# Building a Two-Helix Binder Against an S1 Motif Protein: A Worked Example

The target was an S1 motif domain-containing protein from Bacteroidota, and the chain used here may be only one domain of it. S1 motifs are best known as RNA-binding folds.

Target sequence: MDLKVGDKVDLIVVRQTALGFTVLIDEEFEGILYLNELYQKIEEGQKLVGYIKKIRDDEKIDVSLQAIGFKHTIVKNEITILNALRNNNGELALHDKSNPDDIKYQLGMSKKAFKSAIGGLYRQKLITITNEGITLGGQQ

The binder was a minibinder of 71 residues, folded as two helices joined by a short loop.

Starting binder sequence: SLVEAYKAIFERQKKRLGNMYEYFTENLEKAIEAGASPEEAEKQYEEFLKDFLELAEFITELYEILIEAAQ

Here is the predicted structure of the unmutated complex.
């Protein structure tokens, strides 16, 4: 079995059970999505992106809809970016093509984490993104 | 405005907390009726409570940030 804890996988919801939902992982392996992982409505047949949470000693596979290290990481990073904007007059000269070292130095996060957080802020219409950087606010 | 941005995030996390509680309680009741053992139900509840309280604590932090920004 080539699956490892933390792997990003494709899920298809098969059926509801007493413990949550049985899912098919990457169209190959059976797994369990537990009740405490449910932050949204789940329907049979639904296709989802998930993560391997635990591979049990009996080879049963627990999955989550949240990446390992979930602990509100994306939202915490969004707050970090808003704080940086607050401290720099509503502007940052950082964008999706910025050097990862600059992002790490200024914000203490990886480029991948930065891109996820600015994406979240943008979808919420809380920032504007240009090729010069990001600014607080939008057309909302 | 910065206040509006912090408020938007805070309100979304509050809604998420309420949804989390609602979905968990509804599904746990169904699971018990479908024959989940008391031990399995207790384990699921303990894990839920841990996640729920972590989010609630985070929301408290967001509220403090929002209040500070609104001064």
């Amino acid at each position: 079995m080539d699956l490892k804890v933390g792997d990003k996988v494709d899920l298809i919801v098969v059926r509801q059970t007493a413990l949550g939902f049985t899912v098919l992982i990457d169209e190959e392996f059976e797994g369990i999505l537990y009740l405490n992982e449910l932050y949204q409505k789940i329907e049979e047949g639904q296709k989802l992106v998930g993560y391997i949470k635990k591979i049990r000693d009996d080879e049963k596979i627990d999955v989550s809809l949240q990446a390992i290290g979930f602990k509100h990481t994306i939202v915490k990073n969004e707050i970090t970016i808003l704080n940086a904007l607050r401290n720099n007059n509503g502007e940052l000269a950082l964008h999706d093509k910025s050097n990862p070292d600059d992002i790490k130095y200024q914000l203490g996060m990886s480029k991948k984490a930065f891109k996820s957080a600015i994406g979240g802020l943008y979808r919420q219409k809380l920032i504007t993104i240009t090729n010069e950087g990001i600014t607080l606010g939008g057309q909302q | 405005s910065l206040v509006e941005a912090y408020k938007a995030i805070f309100e979304r996390q509050k809604k998420r907390l309420g949804n989390m509680y609602e979905y968990f309680t509804e599904n746990l009741e169904k699971a018990i009726e479908a024959g989940a053992s008391p031990e399995e139900a207790e384990k699921q509840y303990e894990e839920f409570l841990k996640d729920f309280l972590e989010l609630a604590e985070f929301i408290t932090e967001l509220y403090e940030i929002l209040i500070e920004a609104a001064q």

The site on the target was mixed in character. One part was a nonpolar patch, made by Val75, Ile79 and Leu82 on a helix together with Leu126 and Leu136. Around it lay groups that could pair with polar or charged side chains: Tyr39, Lys71, His72, Asn83 and Arg86. A further stretch, from Gln16 to Leu19 with Leu35 and Asn36 nearby, completed the surface.

In the starting model, the binder's first helix ran across much of this site. Its Leu2, Ala5, Tyr6, Ala8 and Ile9 met the nonpolar patch, while Tyr23, Phe24 and Asn27 lay farther along, near the target's Gln40, Lys41 and Leu35. The second helix contributed Phe58, set against the target's His72, Val75 and Lys76, and Leu62, set against Ile79.

Every structure and every outcome below is a computer model's opinion of the interface; nothing was measured at the bench. Each variant was compared with the incumbent, the best design so far.

## 1. Edits at Lys14, Ala34 and Leu53

Owing to alanine in place of Lys14, leucine in place of Ala34 and lysine in place of Leu53, the complex was predicted to strengthen, and the variant became the incumbent. Positions 14 and 53, one on each helix, had no steady contact with the target before or after. Position 34, near the end of the first helix, did change: alanine had only grazed the target's Ala18, whereas leucine lay against Gln16 and Thr17. Nearby, the binder's Gln44 gained a hydrogen bond to the backbone of the target's Ala18. Because the three edits arrived together, the contacts cannot say which of them mattered.

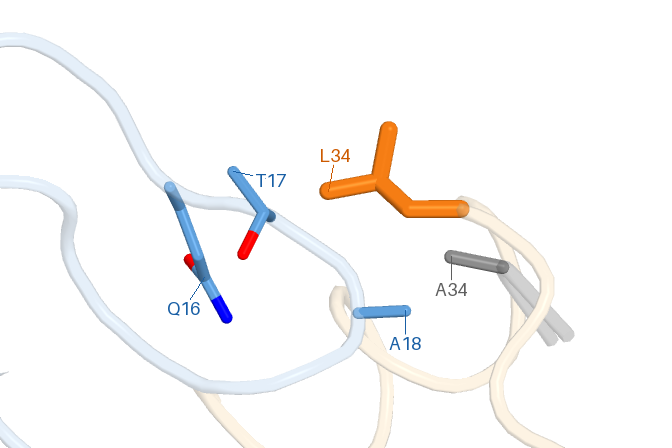
Leucine in place of the binder's Ala34, beside the target's Gln16, Thr17 and Ala18, with the old side chain in gray, the new one in orange and the target's residues in blue. In every panel, a dashed line is a polar contact in that particular model; some don't hold up in repeat predictions, and the text doesn't count them.

## 2. Edits at Ala8, Leu28 and Leu34

Glutamate in place of Ala8, valine in place of Leu28 and alanine in place of Leu34 left the design a weaker binder by prediction, so the incumbent stayed. Ala8 had rested on the target's Leu126; Glu8 came only marginally near Gln124. Leu28 had packed against the target's Leu35, a contact that the shorter valine scarcely kept. Ala34 no longer reached Gln16 or Thr17. The binder's Asn27 also lost its contact with the target's Phe21. A likely contributor was the loss of nonpolar contact at several points, though the shares of the three edits cannot be separated.

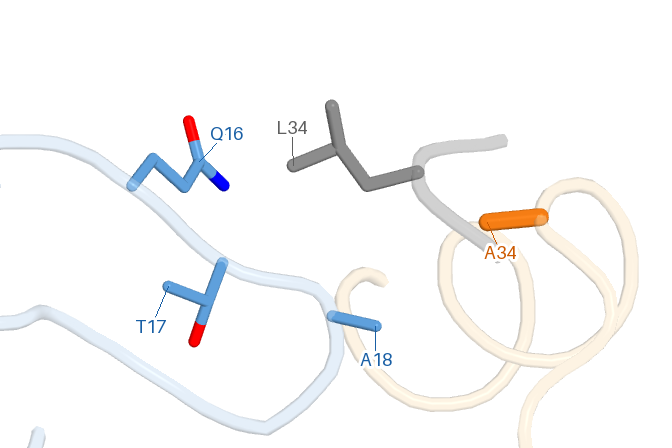
Alanine in place of the binder's Leu34, near the target's Gln16, Thr17 and Ala18.

## 3. An edit at Phe48

So, the variant with tyrosine in place of Phe48 versus the incumbent: the two were predicted to bind about equally well, and the incumbent was kept. This residue sat on the second helix at the margin of the interface, where phenylalanine made only slight contact with the target's Asn36. Tyrosine did the same. The two side chains differ by a single hydroxyl group, which probably had little to act on at so marginal a position. The binder's Gln44 lost its contact with the target's Leu35, with no visible cost in the prediction.

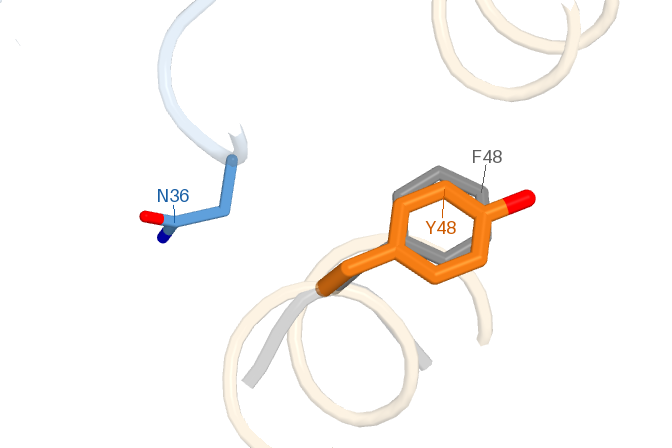
Tyrosine in place of the binder's Phe48, near the target's Asn36.

## 4. An edit at Leu2

Predicted binding with glutamine in place of Leu2 held at about the incumbent's level, and the edit was not carried forward. Leu2, at the start of the first helix, had packed against the target's Leu82, Arg86 and Leu136. Glutamine kept the contacts with Arg86 and Leu136 but gave up Leu82. The retained contacts may explain why a polar side chain was tolerated at the edge of the nonpolar patch.

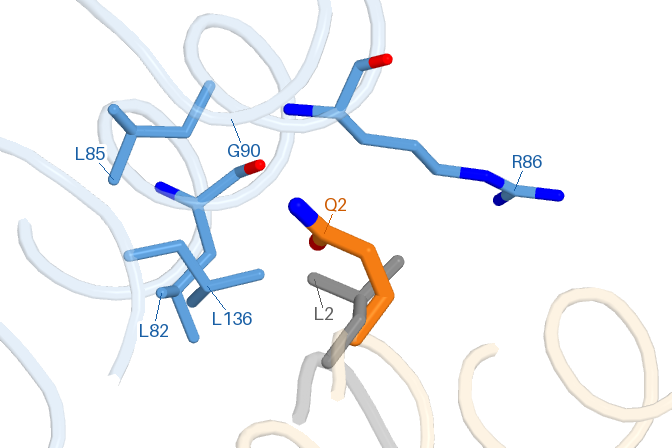
Glutamine in place of the binder's Leu2, near the target's Leu82, Leu85, Arg86, Gly90 and Leu136.

## 5. An edit at Ser1

Lysine in place of Ser1 was predicted to be neutral for binding, and the incumbent stayed. Ser1 lay in the short loop before the first helix and only skimmed the target's Leu136. Lysine, though longer and positively charged, made no more of the position. Elsewhere, the binder's Arg12 lost its packing against the target's Gln124, again without a predicted penalty. The simplest inference is that the chain's first residue was too peripheral for its chemistry to count for much.

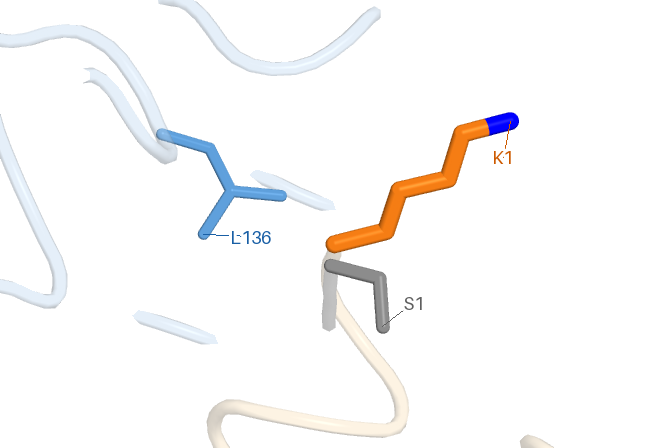
Lysine in place of the binder's Ser1, near the target's Leu136.

## 6. Edits at Tyr6, Arg12 and Phe58

With aspartate in place of Tyr6, serine in place of Arg12 and tyrosine in place of Phe58, the binder appeared to underperform the incumbent in the prediction, and the edits were dropped. In the incumbent, Tyr6 packed against the target's Ile79 and Leu82 and formed a hydrogen bond to Asn83. Arg12 both packed against and hydrogen-bonded to Gln124. Phe58 lay on His72, Val75 and Lys76. The model could not place the variant reliably, so there are no new contacts to read. Aspartate, small and charged, was probably a poor substitute for an aromatic ring beside Ile79 and Leu82, but the trial does not isolate it. In particular, it does not show that tyrosine fails at position 58.

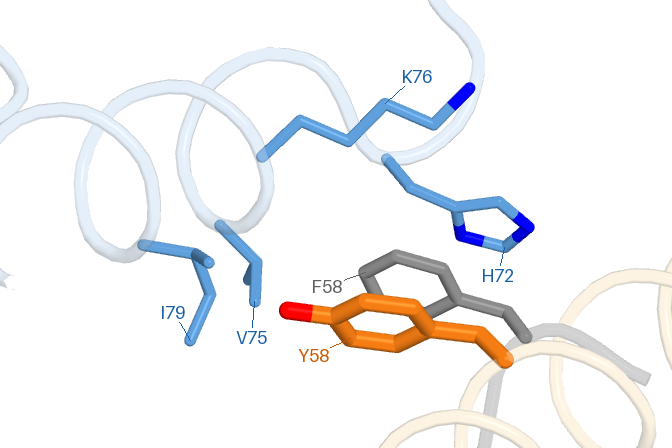
Tyrosine in place of the binder's Phe58, with the variant laid onto the earlier design's pose near the target's His72, Val75, Lys76 and Ile79.

## 7. A second edit at Leu2

Owing to isoleucine in place of Leu2, the complex was predicted to strengthen, and the variant became the new incumbent. Isoleucine touched the same three target residues as leucine had: Leu82, Arg86 and Leu136. The visible differences lay beside it. The binder's Tyr6 now also packed against Arg86, and its Glu68, near the end of the second helix, formed a salt bridge with that arginine. The pairing of opposite charges offers a plausible reason for the gain, although the contacts do not show why isoleucine should have brought it about.

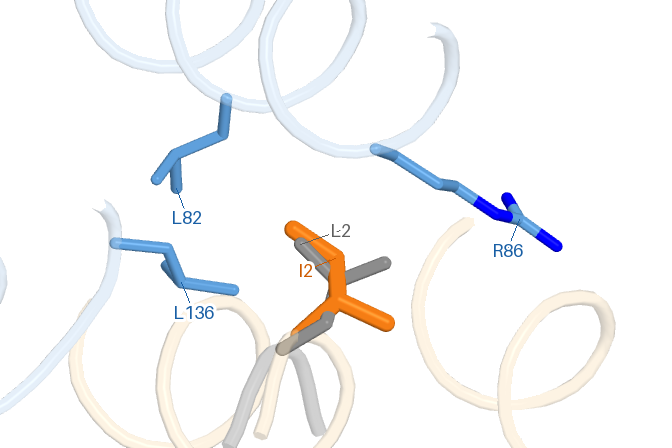
Isoleucine in place of the binder's Leu2, near the target's Leu82, Arg86 and Leu136.

## 8. Edits at Gly35, Ala36 and Asp51

Methionine in place of Gly35, histidine in place of Ala36 and valine in place of Asp51 left the design a weaker binder by prediction, and the incumbent was retained. Gly35 and Ala36 formed part of the loop between the helices. Met35 still only brushed the target's Ala18, while His36 lost the contact Ala36 had made with that residue. On the second helix, Asp51 had held a hydrogen bond to the target's Asn36 and a salt bridge with Lys71; Val51 kept only a faint contact with Asn36. A new salt bridge between the binder's Glu22 and the target's Lys41 did not rescue the variant. Valine cannot replace aspartate's charge, which may be part of the explanation, but the loop edits could have contributed too.

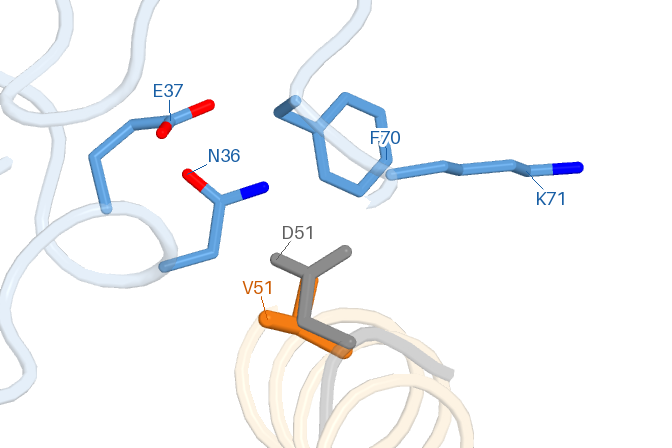
Valine in place of the binder's Asp51, near the target's Asn36, Glu37, Phe70 and Lys71.

## 9. Edits at Leu55, Leu62 and Glu68

So, the variant with asparagine in place of Leu55, lysine in place of Leu62 and glutamine in place of Glu68 versus the incumbent: the variant was predicted to bind more weakly, and it was set aside. All three positions lay on the second helix. Asn55 kept Leu55's contact with the target's His72 and added a hydrogen bond to it. Lys62, however, lost the packing against Ile79, and Gln68 lost the salt bridge with Arg86. The binder's Tyr6 also came away from Ile79 and Arg86. The lost nonpolar and charged contacts probably outweighed the new hydrogen bond, but the trial cannot divide the blame.

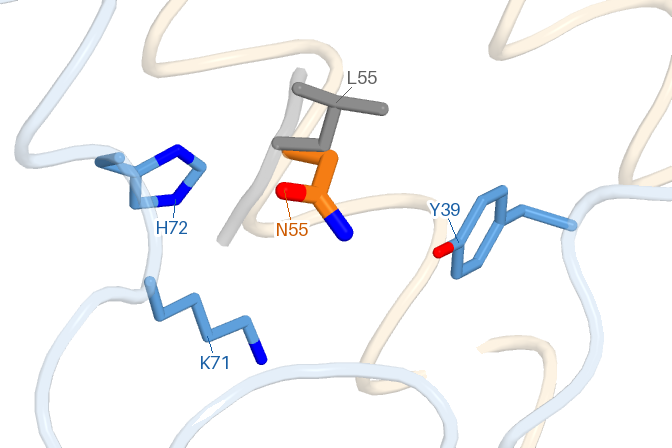
Asparagine in place of the binder's Leu55, near the target's Tyr39, Lys71 and His72.

## 10. An edit at Glu4

Predicted binding with aspartate in place of Glu4 held about steady, and the incumbent remained in place. Glu4, on the first helix, had no steady contact with the target, and neither did Asp4. The edit also preserved the negative charge while shortening the side chain. With no interaction to gain or lose, a neutral result was unsurprising.

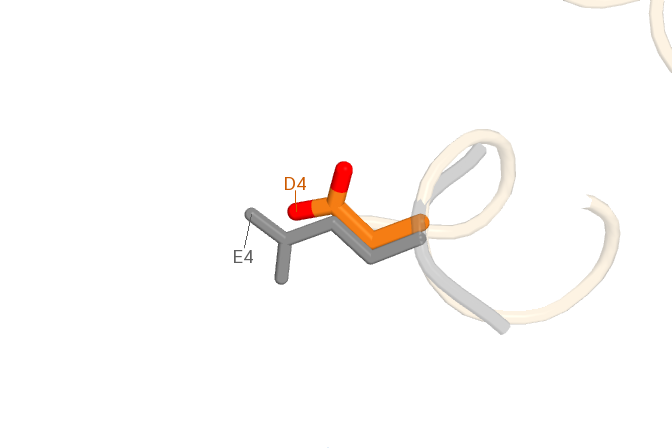
Aspartate in place of the binder's Glu4, with no target residue close enough to be drawn.

## 11. An edit at Leu34

Histidine in place of Leu34 was predicted to be neutral for binding, and the incumbent was kept. By this stage Leu34 packed against the target's Gln16, Thr17 and Ala18, whereas His34 made only a faint contact with Ala18. The contacts alone would have suggested a loss, and they do not explain why none was predicted. The result does caution against crediting Leu34 for the gain in the first trial: its packing was evidently not essential in the model.

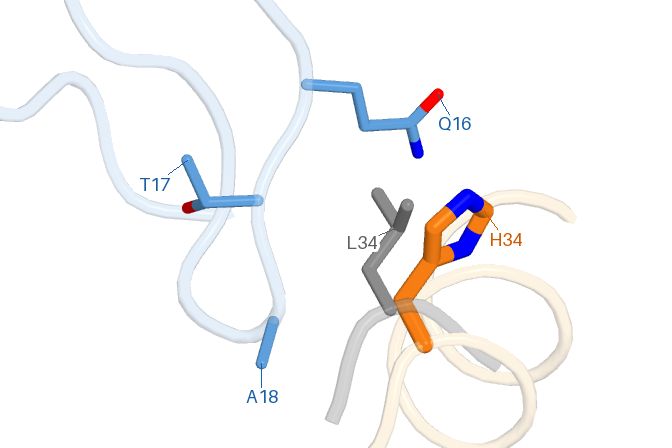
Histidine in place of the binder's Leu34, near the target's Gln16, Thr17 and Ala18.

## 12. An edit at Leu55

With glutamine in place of Leu55, the binder appeared to outbind the incumbent in the prediction, and it took over as the incumbent. Leu55 had packed against the target's His72. Gln55 turned instead to Tyr39, packing against it and forming a hydrogen bond. The binder's Leu62 also gained contact with Val75, while some contacts made by Ile9, Gln44 and Glu47 disappeared. A polar side chain probably suited this spot because it could pair with the polar group of the tyrosine, which leucine could not.

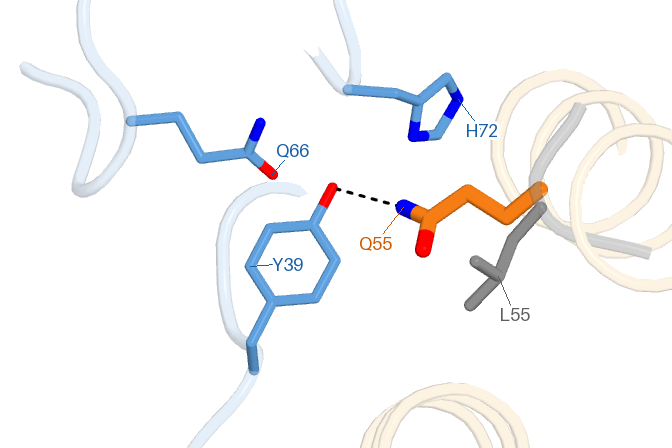
Glutamine in place of the binder's Leu55, near the target's Tyr39, Gln66 and His72.

## 13. An edit at Phe58

Owing to glycine in place of Phe58, the complex was predicted to weaken greatly, and the incumbent stayed. Phe58 had lain against the target's His72, Val75 and Lys76 from the middle of the interface. Glycine, with no side chain beyond a hydrogen, left no steady contact there. The binder's Ile9 regained packing against Ile79, but this did not compensate. The loss of a large aromatic surface is the most likely reason.

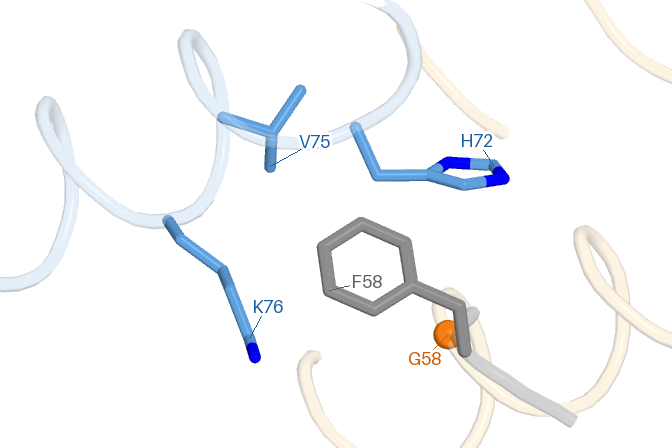
Glycine in place of the binder's Phe58, near the target's His72, Val75 and Lys76.

## 14. A second single edit at Phe58

Asparagine in place of Phe58 left the design a far weaker binder by prediction, and the edit was not kept. Unlike glycine, asparagine did find a partner, forming a hydrogen bond to the target's His72. It nevertheless lost the packing that Phe58 had made against His72, Val75 and Lys76. The binder's Ile9 also exchanged its contact with Leu126 for one with Ile79. One polar interaction was apparently no substitute for the broad nonpolar contact of the ring.

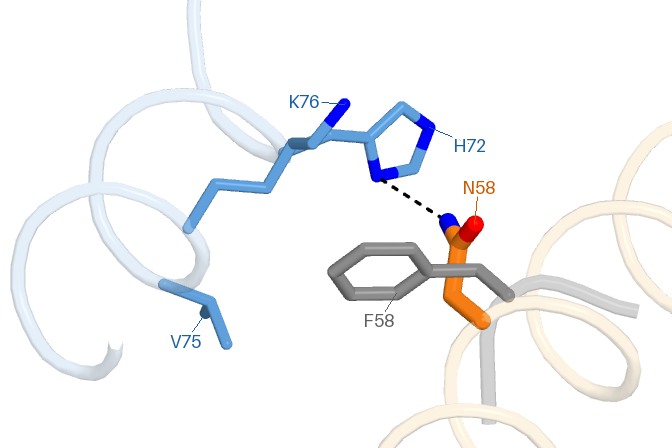
Asparagine in place of the binder's Phe58, near the target's His72, Val75 and Lys76.

## 15. Edits at Ile2, Tyr6 and Gln55

So, the variant with lysine in place of Ile2, lysine in place of Tyr6 and glutamate in place of Gln55 versus the incumbent: the variant was predicted to bind far more weakly, and it was rejected. Ile2 had packed against the target's Leu82, Arg86 and Leu136. Tyr6 had touched Ile79, Leu82 and Arg86 and hydrogen-bonded to Asn83, and Gln55 had engaged Tyr39. No dependable placement emerged for the variant. Two new positive charges where the incumbent had met Arg86 would be expected to repel it, which may account for part of the loss. The effect of Glu55 remains unknown.

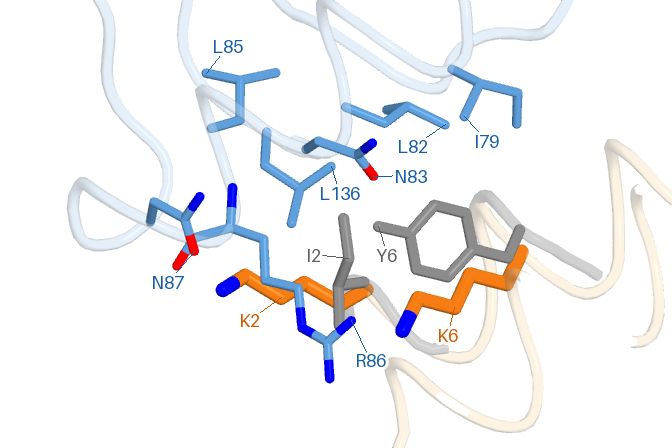
Lysine in place of the binder's Ile2 and of its Tyr6, with the variant laid onto the earlier design's pose near the target's Ile79, Leu82, Asn83, Leu85, Arg86, Asn87 and Leu136.

## 16. Edits at Tyr23, Leu62 and Glu68

Predicted binding with arginine in place of Tyr23, proline in place of Leu62 and serine in place of Glu68 worsened greatly, and the incumbent stood. Tyr23 had packed against the target's Tyr39, Gln40 and Lys41, Leu62 against Val75 and Ile79, and Glu68 had formed its salt bridge with Arg86. The model gave no trustworthy pose for the replacements. Proline generally fits poorly within a helix, so Pro62 may have disturbed the second helix itself, but the three effects cannot be told apart.

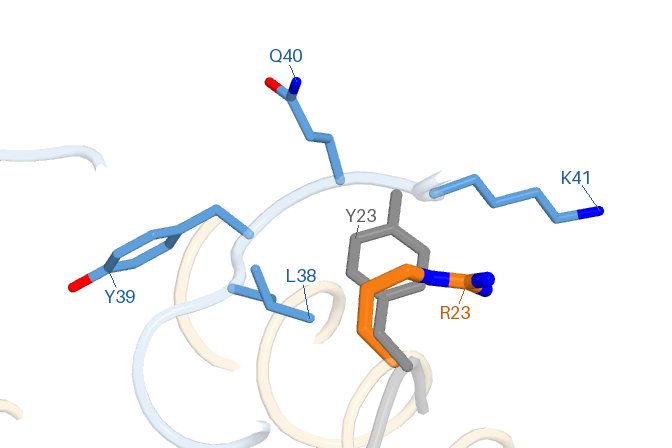
Arginine in place of the binder's Tyr23, near the target's Leu38, Tyr39, Gln40 and Lys41.

## 17. An edit at Ile9

Asparagine in place of Ile9 was predicted to be strongly unfavorable for binding, and it was not carried forward. Ile9 had packed against the target's Leu126 from the first helix. The variant could not be placed with confidence, so Asn9's own contacts are unknown. A polar amide was probably a poor match for a position facing a leucine, and here no other edit shared the responsibility.

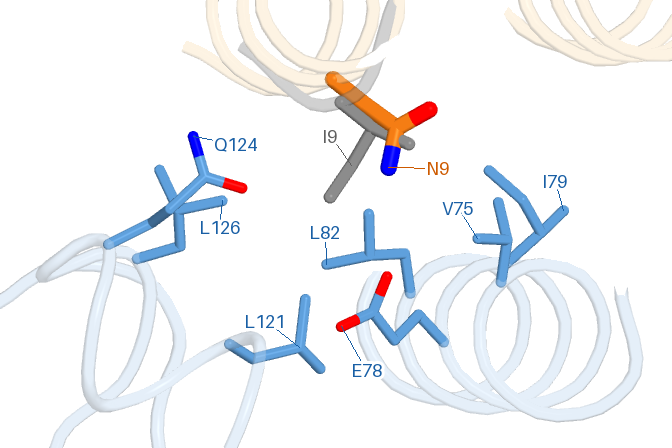
Asparagine in place of the binder's Ile9, with the variant laid onto the earlier design's pose near the target's Val75, Glu78, Ile79, Leu82, Leu121, Gln124 and Leu126.

## The final design

The overall best was the incumbent set by glutamine at position 55. It combined Ala14, Leu34 and Lys53 with Ile2 and Gln55, and was predicted to bind far more strongly than the starting design.

Final binder sequence: SIVEAYKAIFERQAKRLGNMYEYFTENLEKAIELGASPEEAEKQYEEFLKDFKEQAEFITELYEILIEAAQ

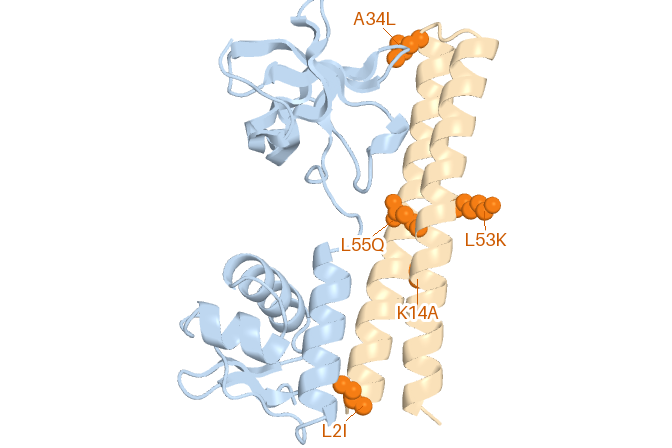
The whole final complex, with the target in pale blue, the binder in pale orange and the side chains that differ from the start shown as orange spheres.

## What this target wants from a binder

The predictions favored a nonpolar core with selected polar contacts around it. Phe58 had the clearest support: both glycine and asparagine there were severely damaging on their own. The target's His72, Val75 and Lys76 call for a large aromatic side chain at this position; tyrosine was tried only alongside other edits, so it remains an open question. Ile9, facing Leu126, should likewise stay nonpolar.

Position 2 favored isoleucine over leucine, while glutamine merely matched leucine. Lysine there is best avoided near Arg86, though it was tested only in company. Tyr6, Tyr23 and Leu62 made substantial contacts, and every variant that replaced any of them did worse, but always with other edits present. Keeping them is prudent rather than proven.

Among the polar positions, Gln55 was favored for its pairing with Tyr39. An acidic residue at 68 to meet Arg86, and one at 51 to meet Asn36 and perhaps Lys71, are sensible but were never isolated. Positions 1, 4 and 48 tolerated the conservative or peripheral changes tried, and position 34 accepted histidine as readily as leucine, which leaves these places freer for other design needs.